# Editing an antibody against a helical face of a DUF2508 protein

A methionine lay at the heart of the site, its flexible, oily side chain set among helices bearing leucines, histidines and acidic residues. The target was a DUF2508 family protein from Amedibacillus dolichus, and the binder was an antibody Fv.

Target sequence: MLTLSAETKALLQSYEADLRTLDQQLSKVEQLIAQGMEKEELSYMKLHIRYMKEHIQNQRRCCLSML

Starting heavy and light chains: VH: QVQLVQSGAEVKKPGSSVKVSCKASGGTFSSSVISWVRQAPGQGLEWMGGIDLKKGTINYAQKFQGRVTITADESTSTAYMELSSLRSEDTAVYYCARGGPFYFSNALDYWGRGTLVTVSS VL: DIQMTQSPSTLSASVGDRVTITCRASEGIRFSLAWYQQKPGKAPKLLIYKAFLLQSGVPSRFSGSRSGTEFTLTISSLQPDDFATYYCQQDKSTPFTFGGGTKVEIK

Folding the sequences together gives this model.
Amino acid sequence: MLTLSAETKALLQSYEADLRTLDQQLSKVEQLIAQGMEKEELSYMKLHIRYMKEHIQNQRRCCLSML
Amino acid sequence: QVQLVQSGAEVKKPGSSVKVSCKASGGTFSSSVISWVRQAPGQGLEWMGGIDLKKGTINYAQKFQGRVTITADESTSTAYMELSSLRSEDTAVYYCARGGPFYFSNALDYWGRGTLVTVSS
Amino acid sequence: DIQMTQSPSTLSASVGDRVTITCRASEGIRFSLAWYQQKPGKAPKLLIYKAFLLQSGVPSRFSGSRSGTEFTLTISSLQPDDFATYYCQQDKSTPFTFGGGTKVEIK
Repeated sequence: MLTLSAETKALLQSYEADLRTLDQQLSKVEQLIAQGMEKEELSYMKLHIRYMKEHIQNQRRCCLSML
Repeated sequence: QVQLVQSGAEVKKPGSSVKVSCKASGGTFSSSVISWVRQAPGQGLEWMGGIDLKKGTINYAQKFQGRVTITADESTSTAYMELSSLRSEDTAVYYCARGGPFYFSNALDYWGRGTLVTVSS
Repeated sequence: DIQMTQSPSTLSASVGDRVTITCRASEGIRFSLAWYQQKPGKAPKLLIYKAFLLQSGVPSRFSGSRSGTEFTLTISSLQPDDFATYYCQQDKSTPFTFGGGTKVEIK
């Protein structure tokens, strides 16, 4: 079992922070859709947020695979 | 990672022209949208124009009255902005900036460091 | 052209303060609004796009909101790194006009 470097710990923490932010943004988009705002544009925003989440999750998986 | 490297500072006389270059690296140039934004000393940001390299379209702000010409050379991944008939009011830092990889937005996520153009007698 | 009216032009605040900056569009732009931060001698940095989506690497103390054609940038707890000038920009249609800017200064 290897000790995580400070750089690796910081990188993983940044991925976790980004994922939390994206979840908050997704919740906000869903709230706006429920209010009846521009549903088509908001649907594109949901897809964008989900794409970004998958991207960050892949980066995190790659980082973890080196342990 | 995208980098935009701009040409160096220039000192120009009124009535002359300046051509500022913006070399892109670390991304796909041919599908980029490159904007030019200027900032006079102590003043705000002013959008001058842009080139959409995927669509091949160019748009200019009306204020520049045909004085600005934006071009690009895909073989060198370089965009250019030329401003003619320079006046002292054109003294500013000139930025190139690129829209992000997120094609549903025209927001400018990568910026060059800027090129100072000084127009003085 | 779409006019962007940004207020205030200057704002004095202390570390820890909640800071609010407003930008109003002269016509509907839906969510096509970006916020930038600029420090002296530096290029602007994108903070928020599509009115409320945070750019990667931007701290979550920054948030954006929209009410009709009025847009707000909020910093929930101002940090020393946040003293800067902030600009809004509409990016719906060319010319992609900027607001006049808001300088956030140490009180």

Every structure and binding outcome here was predicted, and none was measured. Numbering runs sequentially along each chain, without an antibody scheme.

At the start, heavy Phe104 and light Phe31, Lys50 and Phe52 surrounded target Met45, while light Tyr49 hydrogen-bonded to target His48. Each variant was made from, and compared with, the best design so far, called the parent sequence.

## 1. Heavy Tyr103 to Gly, light Arg30 to Lys, light Phe31 to Tyr

Heavy Tyr103 had no lasting target contact. Light Arg30 touched target Glu38 and formed a salt bridge with Glu41, and light Phe31 lay against target Leu32, Glu38, Glu41, Leu42 and Met45.

This variant was predicted to perform better than the parent sequence, and all three edits were kept. Light Tyr31 left target Leu32 but hydrogen-bonded to Glu38. Light Lys30 touched target Glu41 without a salt bridge, and heavy Gly103 made no steady contact. No single edit could be credited.

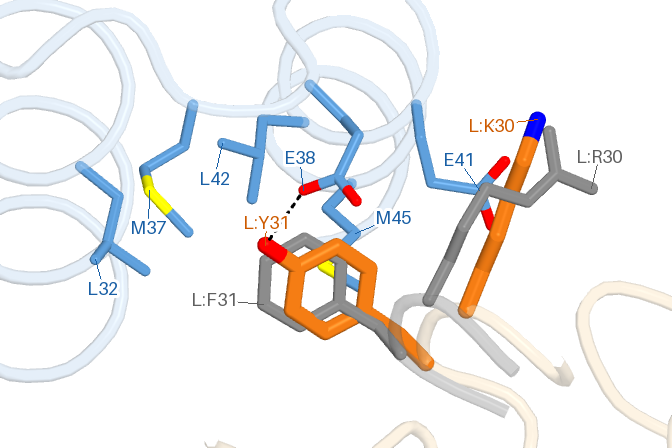
Light Phe31 to Tyr and Arg30 to Lys, with old side chains gray, new ones orange, and target residues including Glu38, Glu41 and Met45 blue. Here and below, any dashes link polar atoms that lie close in one sampled model; the description keeps to bonds found in a majority of the models.

## 2. Light Ser56 to Arg

Light Ser56, in CDR-L2, hydrogen-bonded to target Asp18.

Introducing Arg gave tighter predicted binding, and the edit was carried forward. The longer side chain formed a salt bridge with target Asp18, lay against Met52 and Ile56, and hydrogen-bonded to Gln59. Either its charge or its added packing could have helped.

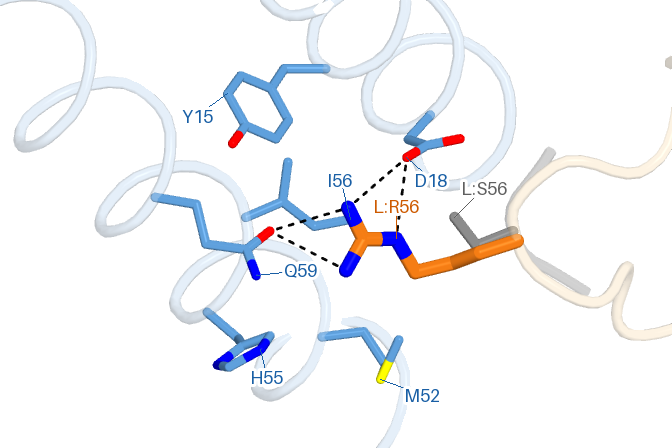
Light Ser56 to Arg, beside target Asp18, Met52, Ile56 and Gln59.

## 3. Heavy Phe102 to Tyr, heavy Phe104 to Met, light Leu53 to Gly

In CDR-H3, heavy Phe102 rested on target Tyr51 and Met52, and heavy Phe104 on target Tyr44, Met45 and His48. Light Leu53 touched target Gln25 and Ile49.

In the modelled complex, this variant bound far less favorably than the parent sequence and was dropped. It could not be placed reliably on the target. Lost hydrophobic packing was a plausible cause, though the edits' effects could not be separated.

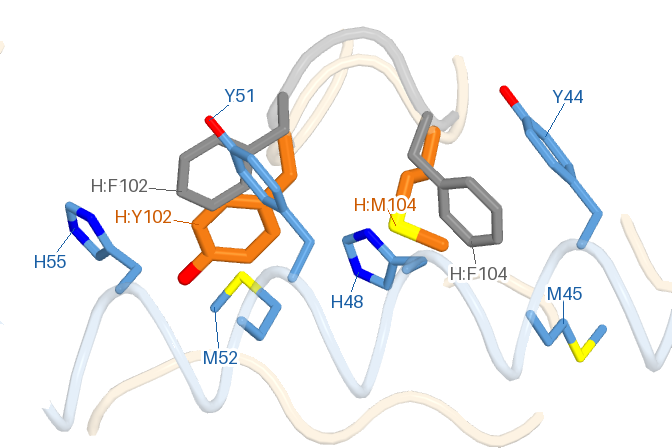
Heavy Phe104 to Met and Phe102 to Tyr, overlaid on the parent's pose near target Met45, His48, Tyr51 and Met52.

## 4. Light Tyr49 to His

Light Tyr49, a framework residue, both leaned on target His48 and hydrogen-bonded to it.

Next to the parent sequence, this variant was predicted to bind worse, so Tyr stayed. The new histidine only grazed target His48, probably because it lacked tyrosine's reach.

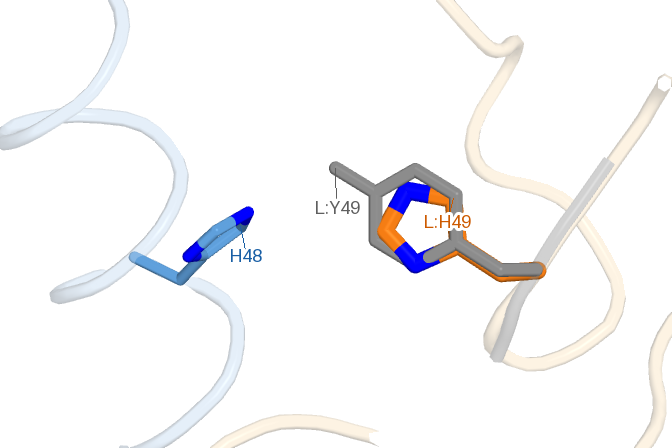
Light Tyr49 to His, beside target His48.

## 5. Light Tyr31 to Phe

Light Tyr31, in CDR-L1, hydrogen-bonded to target Glu38 and also touched Glu41, Leu42 and Met45.

Against the parent sequence, this reversal likely tied on predicted binding, and Tyr was retained. Phe lost the hydrogen bond but regained target Leu32, suggesting that the ring mattered more than its hydroxyl.

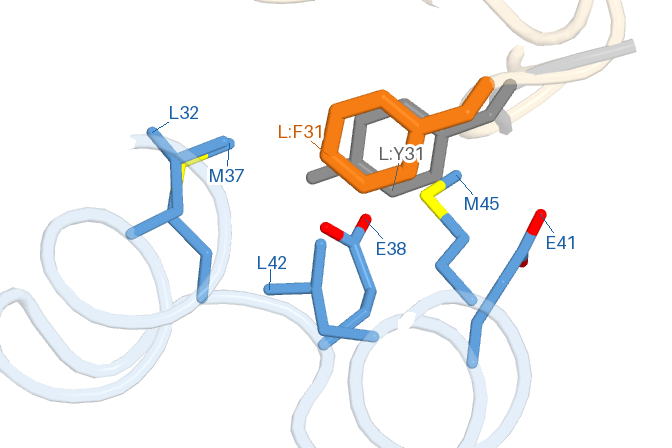
Light Tyr31 to Phe, among target Leu32, Glu38, Glu41, Leu42 and Met45.

## 6. Light Phe52 to Trp

Light Phe52, in CDR-L2, covered target Lys28, Val29, Leu32 and Met45.

The Trp variant performed better than the parent sequence in the predictions and replaced it. The indole exchanged target Leu32 for Gln25 and kept the other contacts, while the backbone of light Gly57 hydrogen-bonded to target Asp18. The broader ring may have covered this patch more fully.

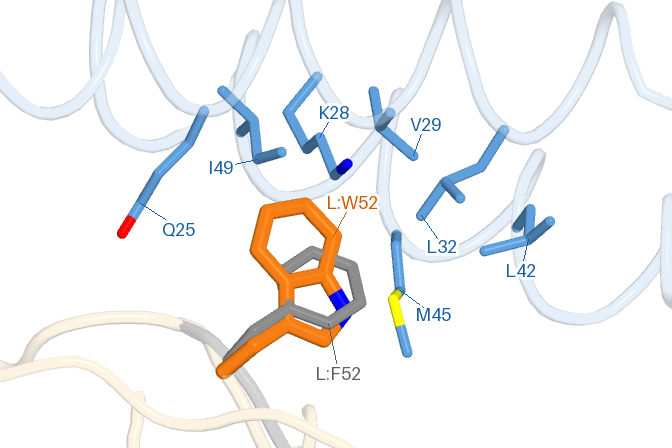
Light Phe52 to Trp, near target Gln25, Lys28, Val29, Leu32 and Met45.

## 7. Light Arg56 to Thr

Light Arg56 paired with target Asp18 and reached Met52, Ile56 and Gln59.

With Thr introduced, predicted binding held steady, and the parent kept Arg. Thr touched only target Asp18 and Ile56, so the salt bridge appeared dispensable. Packing against target Ile56, shared by Arg and Thr but not Ser, may explain the earlier gain.

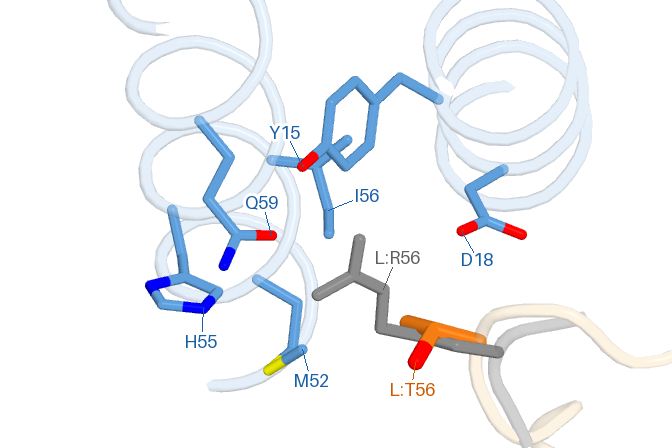
Light Arg56 to Thr, beside target Asp18, Met52, Ile56 and Gln59.

## 8. Heavy Phe104 to Leu, light Tyr31 to Leu, light Tyr49 to Thr

Heavy Phe104 and light Tyr31 both touched target Met45, while heavy Phe104 and light Tyr49 shared target His48.

In simulations, this variant bound much less favorably than the parent sequence and was discarded. No dependable arrangement emerged. The smaller side chains probably could not replace the aromatic surfaces, but no one edit could be blamed.

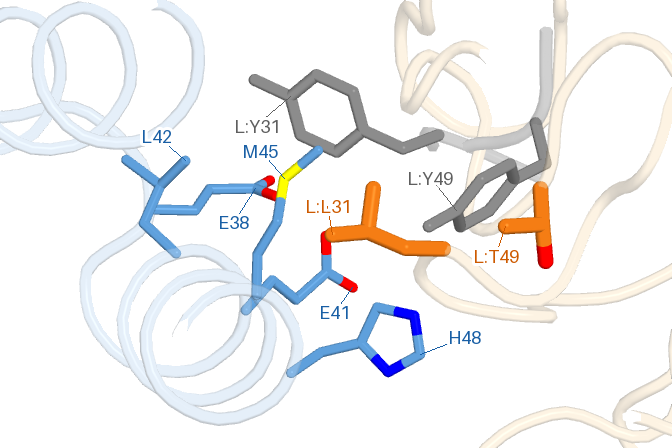
Light Tyr31 to Leu and Tyr49 to Thr, near target Glu38, Met45 and His48.

## 9. Heavy Pro101 to Thr

Heavy Pro101, in CDR-H3, only brushed target His48.

The variant was predicted to bind about as well as the parent sequence and was not adopted. Thr made the same faint contact, consistent with a peripheral position.

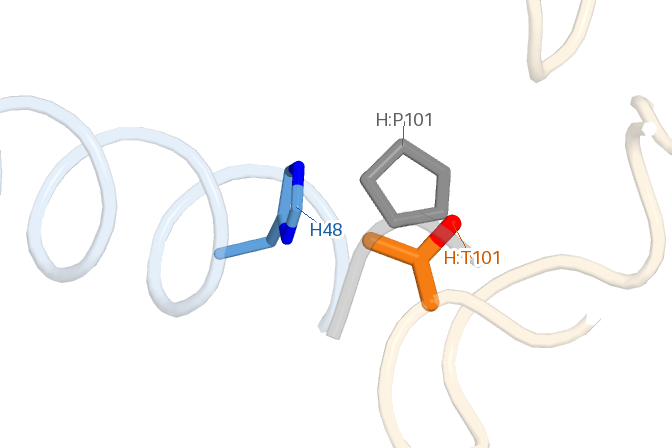
Heavy Pro101 to Thr, beside target His48.

## 10. Heavy Phe102 to Tyr, light Tyr31 to Gly, light Leu54 to Phe

Heavy Phe102 lay on target Tyr51, Met52 and His55. Light Tyr31 engaged target Glu38, Glu41, Leu42 and Met45, and light Leu54 touched target Thr21.

Against the parent sequence, these edits likely lost heavily on predicted binding, and none was kept. The antibody shifted, with heavy Tyr102 hydrogen-bonding to target Asp18 and light Phe54 reaching target Gln24. Light Gly31 offered only a backbone bond to target Glu41, and light Tyr49 left target His48. The new contacts apparently did not repay those lost.

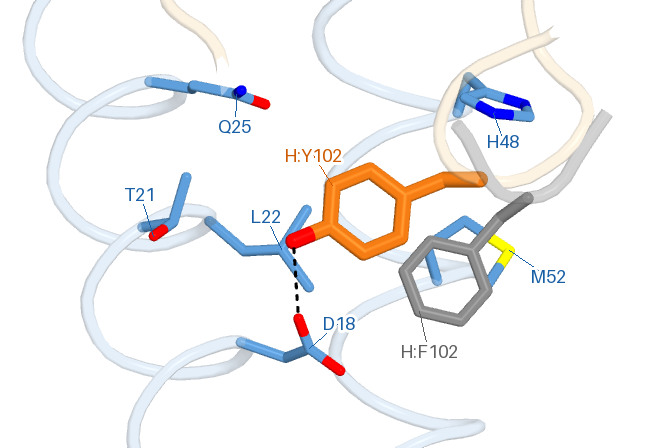
Heavy Phe102 to Tyr, with the parent overlaid on the new pose, near target Asp18, Leu22, His48 and Met52.

## 11. Light Leu53 to Tyr

Light Leu53, in CDR-L2, sat against target Gln25 and Ile49.

The Tyr variant was predicted to perform far worse than the parent sequence, so Leu stayed. Its placement was too uncertain to read contacts, but the long, rigid ring may have overfilled a space suited to leucine.

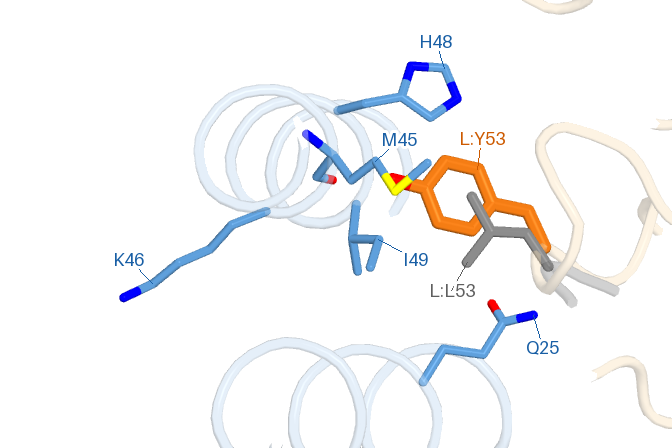
Light Leu53 to Tyr, among target Gln25, Met45, His48 and Ile49.

## 12. Heavy Phe104 to Tyr

Heavy Phe104 rested on target Tyr44, Met45 and His48.

Introducing Tyr left computed binding about level, and Phe was retained. The ring kept the same partners, so the hydroxyl seemed to be merely tolerated.

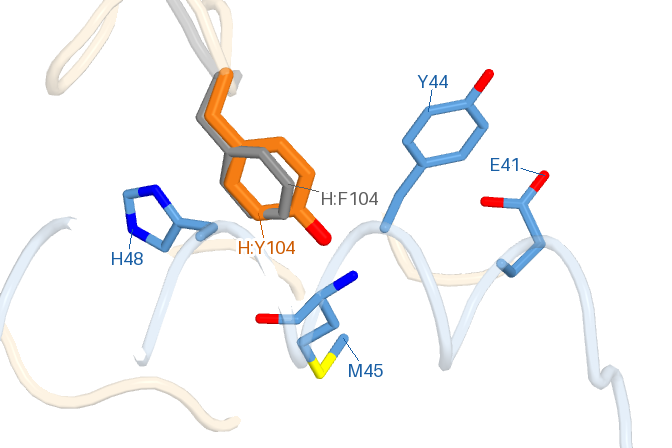
Heavy Phe104 to Tyr, near target Glu41, Tyr44, Met45 and His48.

## 13. Light Tyr31 to Lys

Light Tyr31 touched both the target's acidic Glu38 and Glu41 and its hydrophobic Leu42 and Met45.

In the modelled complex, the Lys variant bound far less favorably than the parent sequence and was set aside. Lys formed salt bridges with both glutamates but lost the hydrophobic contacts. Exposed charge pairs compete with water, so they were probably a poor exchange for ring packing.

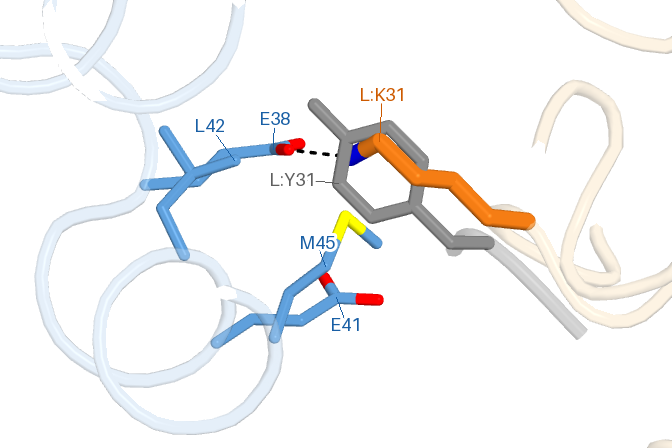
Light Tyr31 to Lys, among target Glu38, Glu41, Leu42 and Met45.

## 14. Light Tyr49 to Gln, light Trp52 to Ser, light Arg56 to Met

Light Tyr49 held target His48, light Trp52 covered the patch around target Val29, and light Arg56 spanned target Asp18, Met52, Ile56 and Gln59.

Next to the parent sequence, this variant was expected to bind much worse and was dropped. The antibody moved, light Gln49 and Ser52 found no steady partners, and light Met56 touched only target Asp18. Losing several anchors together probably loosened the interface.

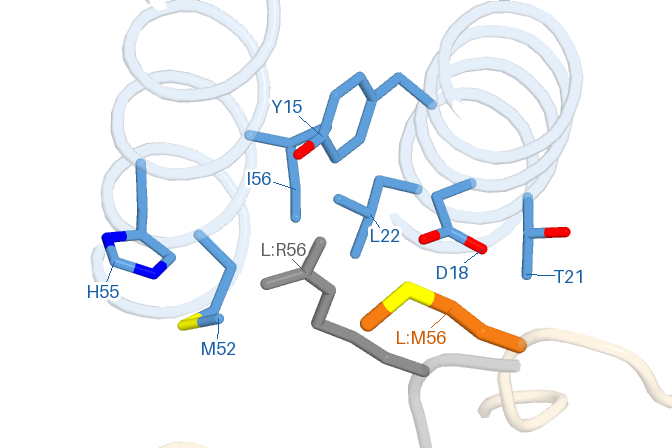
Light Arg56 to Met, near target Asp18, Met52 and Ile56.

## 15. Heavy Phe104 to Thr, light Trp52 to Asp, light Arg56 to Asp

Heavy Phe104 and light Trp52 both pressed on target Met45, and light Arg56 paired with target Asp18.

Against the parent sequence, these edits likely lost by a wide margin on predicted binding and were not kept. No reliable placement was found. Lost rings and repulsion between light Asp56 and target Asp18 were both possible causes.

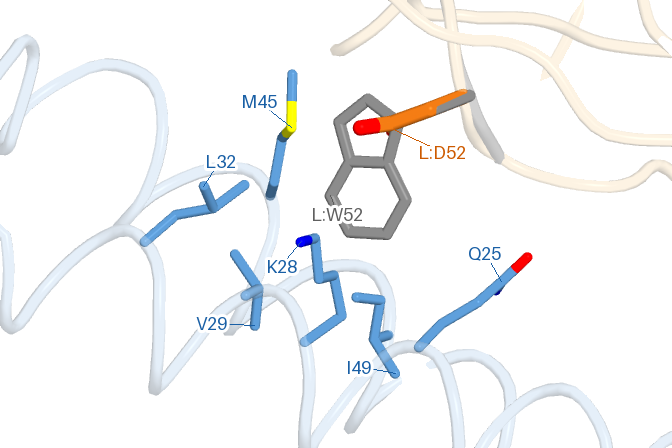
Light Trp52 to Asp, overlaid on the parent's pose near target Gln25, Lys28, Val29 and Met45.

## What the target wanted

Variant 6 was the best overall, with a confidently modelled interface and far better predicted binding than the start. It carried heavy Tyr103 to Gly, plus light Arg30 to Lys, Phe31 to Tyr, Phe52 to Trp and Ser56 to Arg.

Final heavy and light chains: VH: QVQLVQSGAEVKKPGSSVKVSCKASGGTFSSSVISWVRQAPGQGLEWMGGIDLKKGTINYAQKFQGRVTITADESTSTAYMELSSLRSEDTAVYYCARGGPFGFSNALDYWGRGTLVTVSS VL: DIQMTQSPSTLSASVGDRVTITCRASEGIKYSLAWYQQKPGKAPKLLIYKAWLLQRGVPSRFSGSRSGTEFTLTISSLQPDDFATYYCQQDKSTPFTFGGGTKVEIK

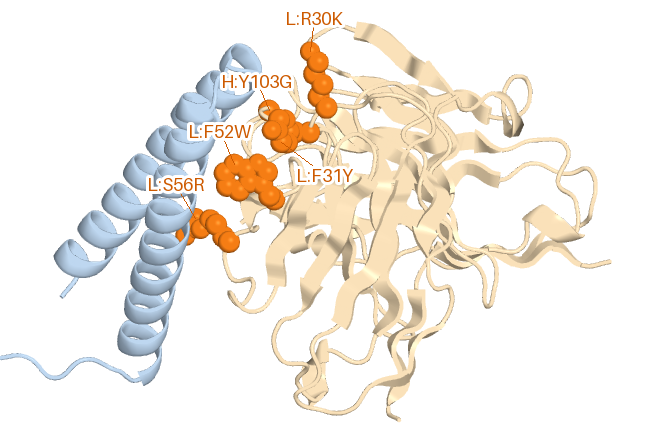
The whole final complex, with the target pale blue, the binder pale orange and side chains that differ from the start as orange spheres.

The predictions favored aromatic rings around target Met45 and His48: Tyr or Phe at light 31 and heavy 104, Trp at light 52, and Tyr at light 49. They also favored Leu at light 53, against target Ile49, and Arg or Thr at light 56, reaching target Asp18 and Ile56. Heavy Phe102 on target Tyr51, Met52 and His55, and the salt bridge from light Arg66 to target Glu38, extended the interface, though neither was tested alone.

The predictions argued against a bulky Tyr at light 53, a shorter His at light 49, removing several rings together, and giving up the ring at light 31 for salt bridges.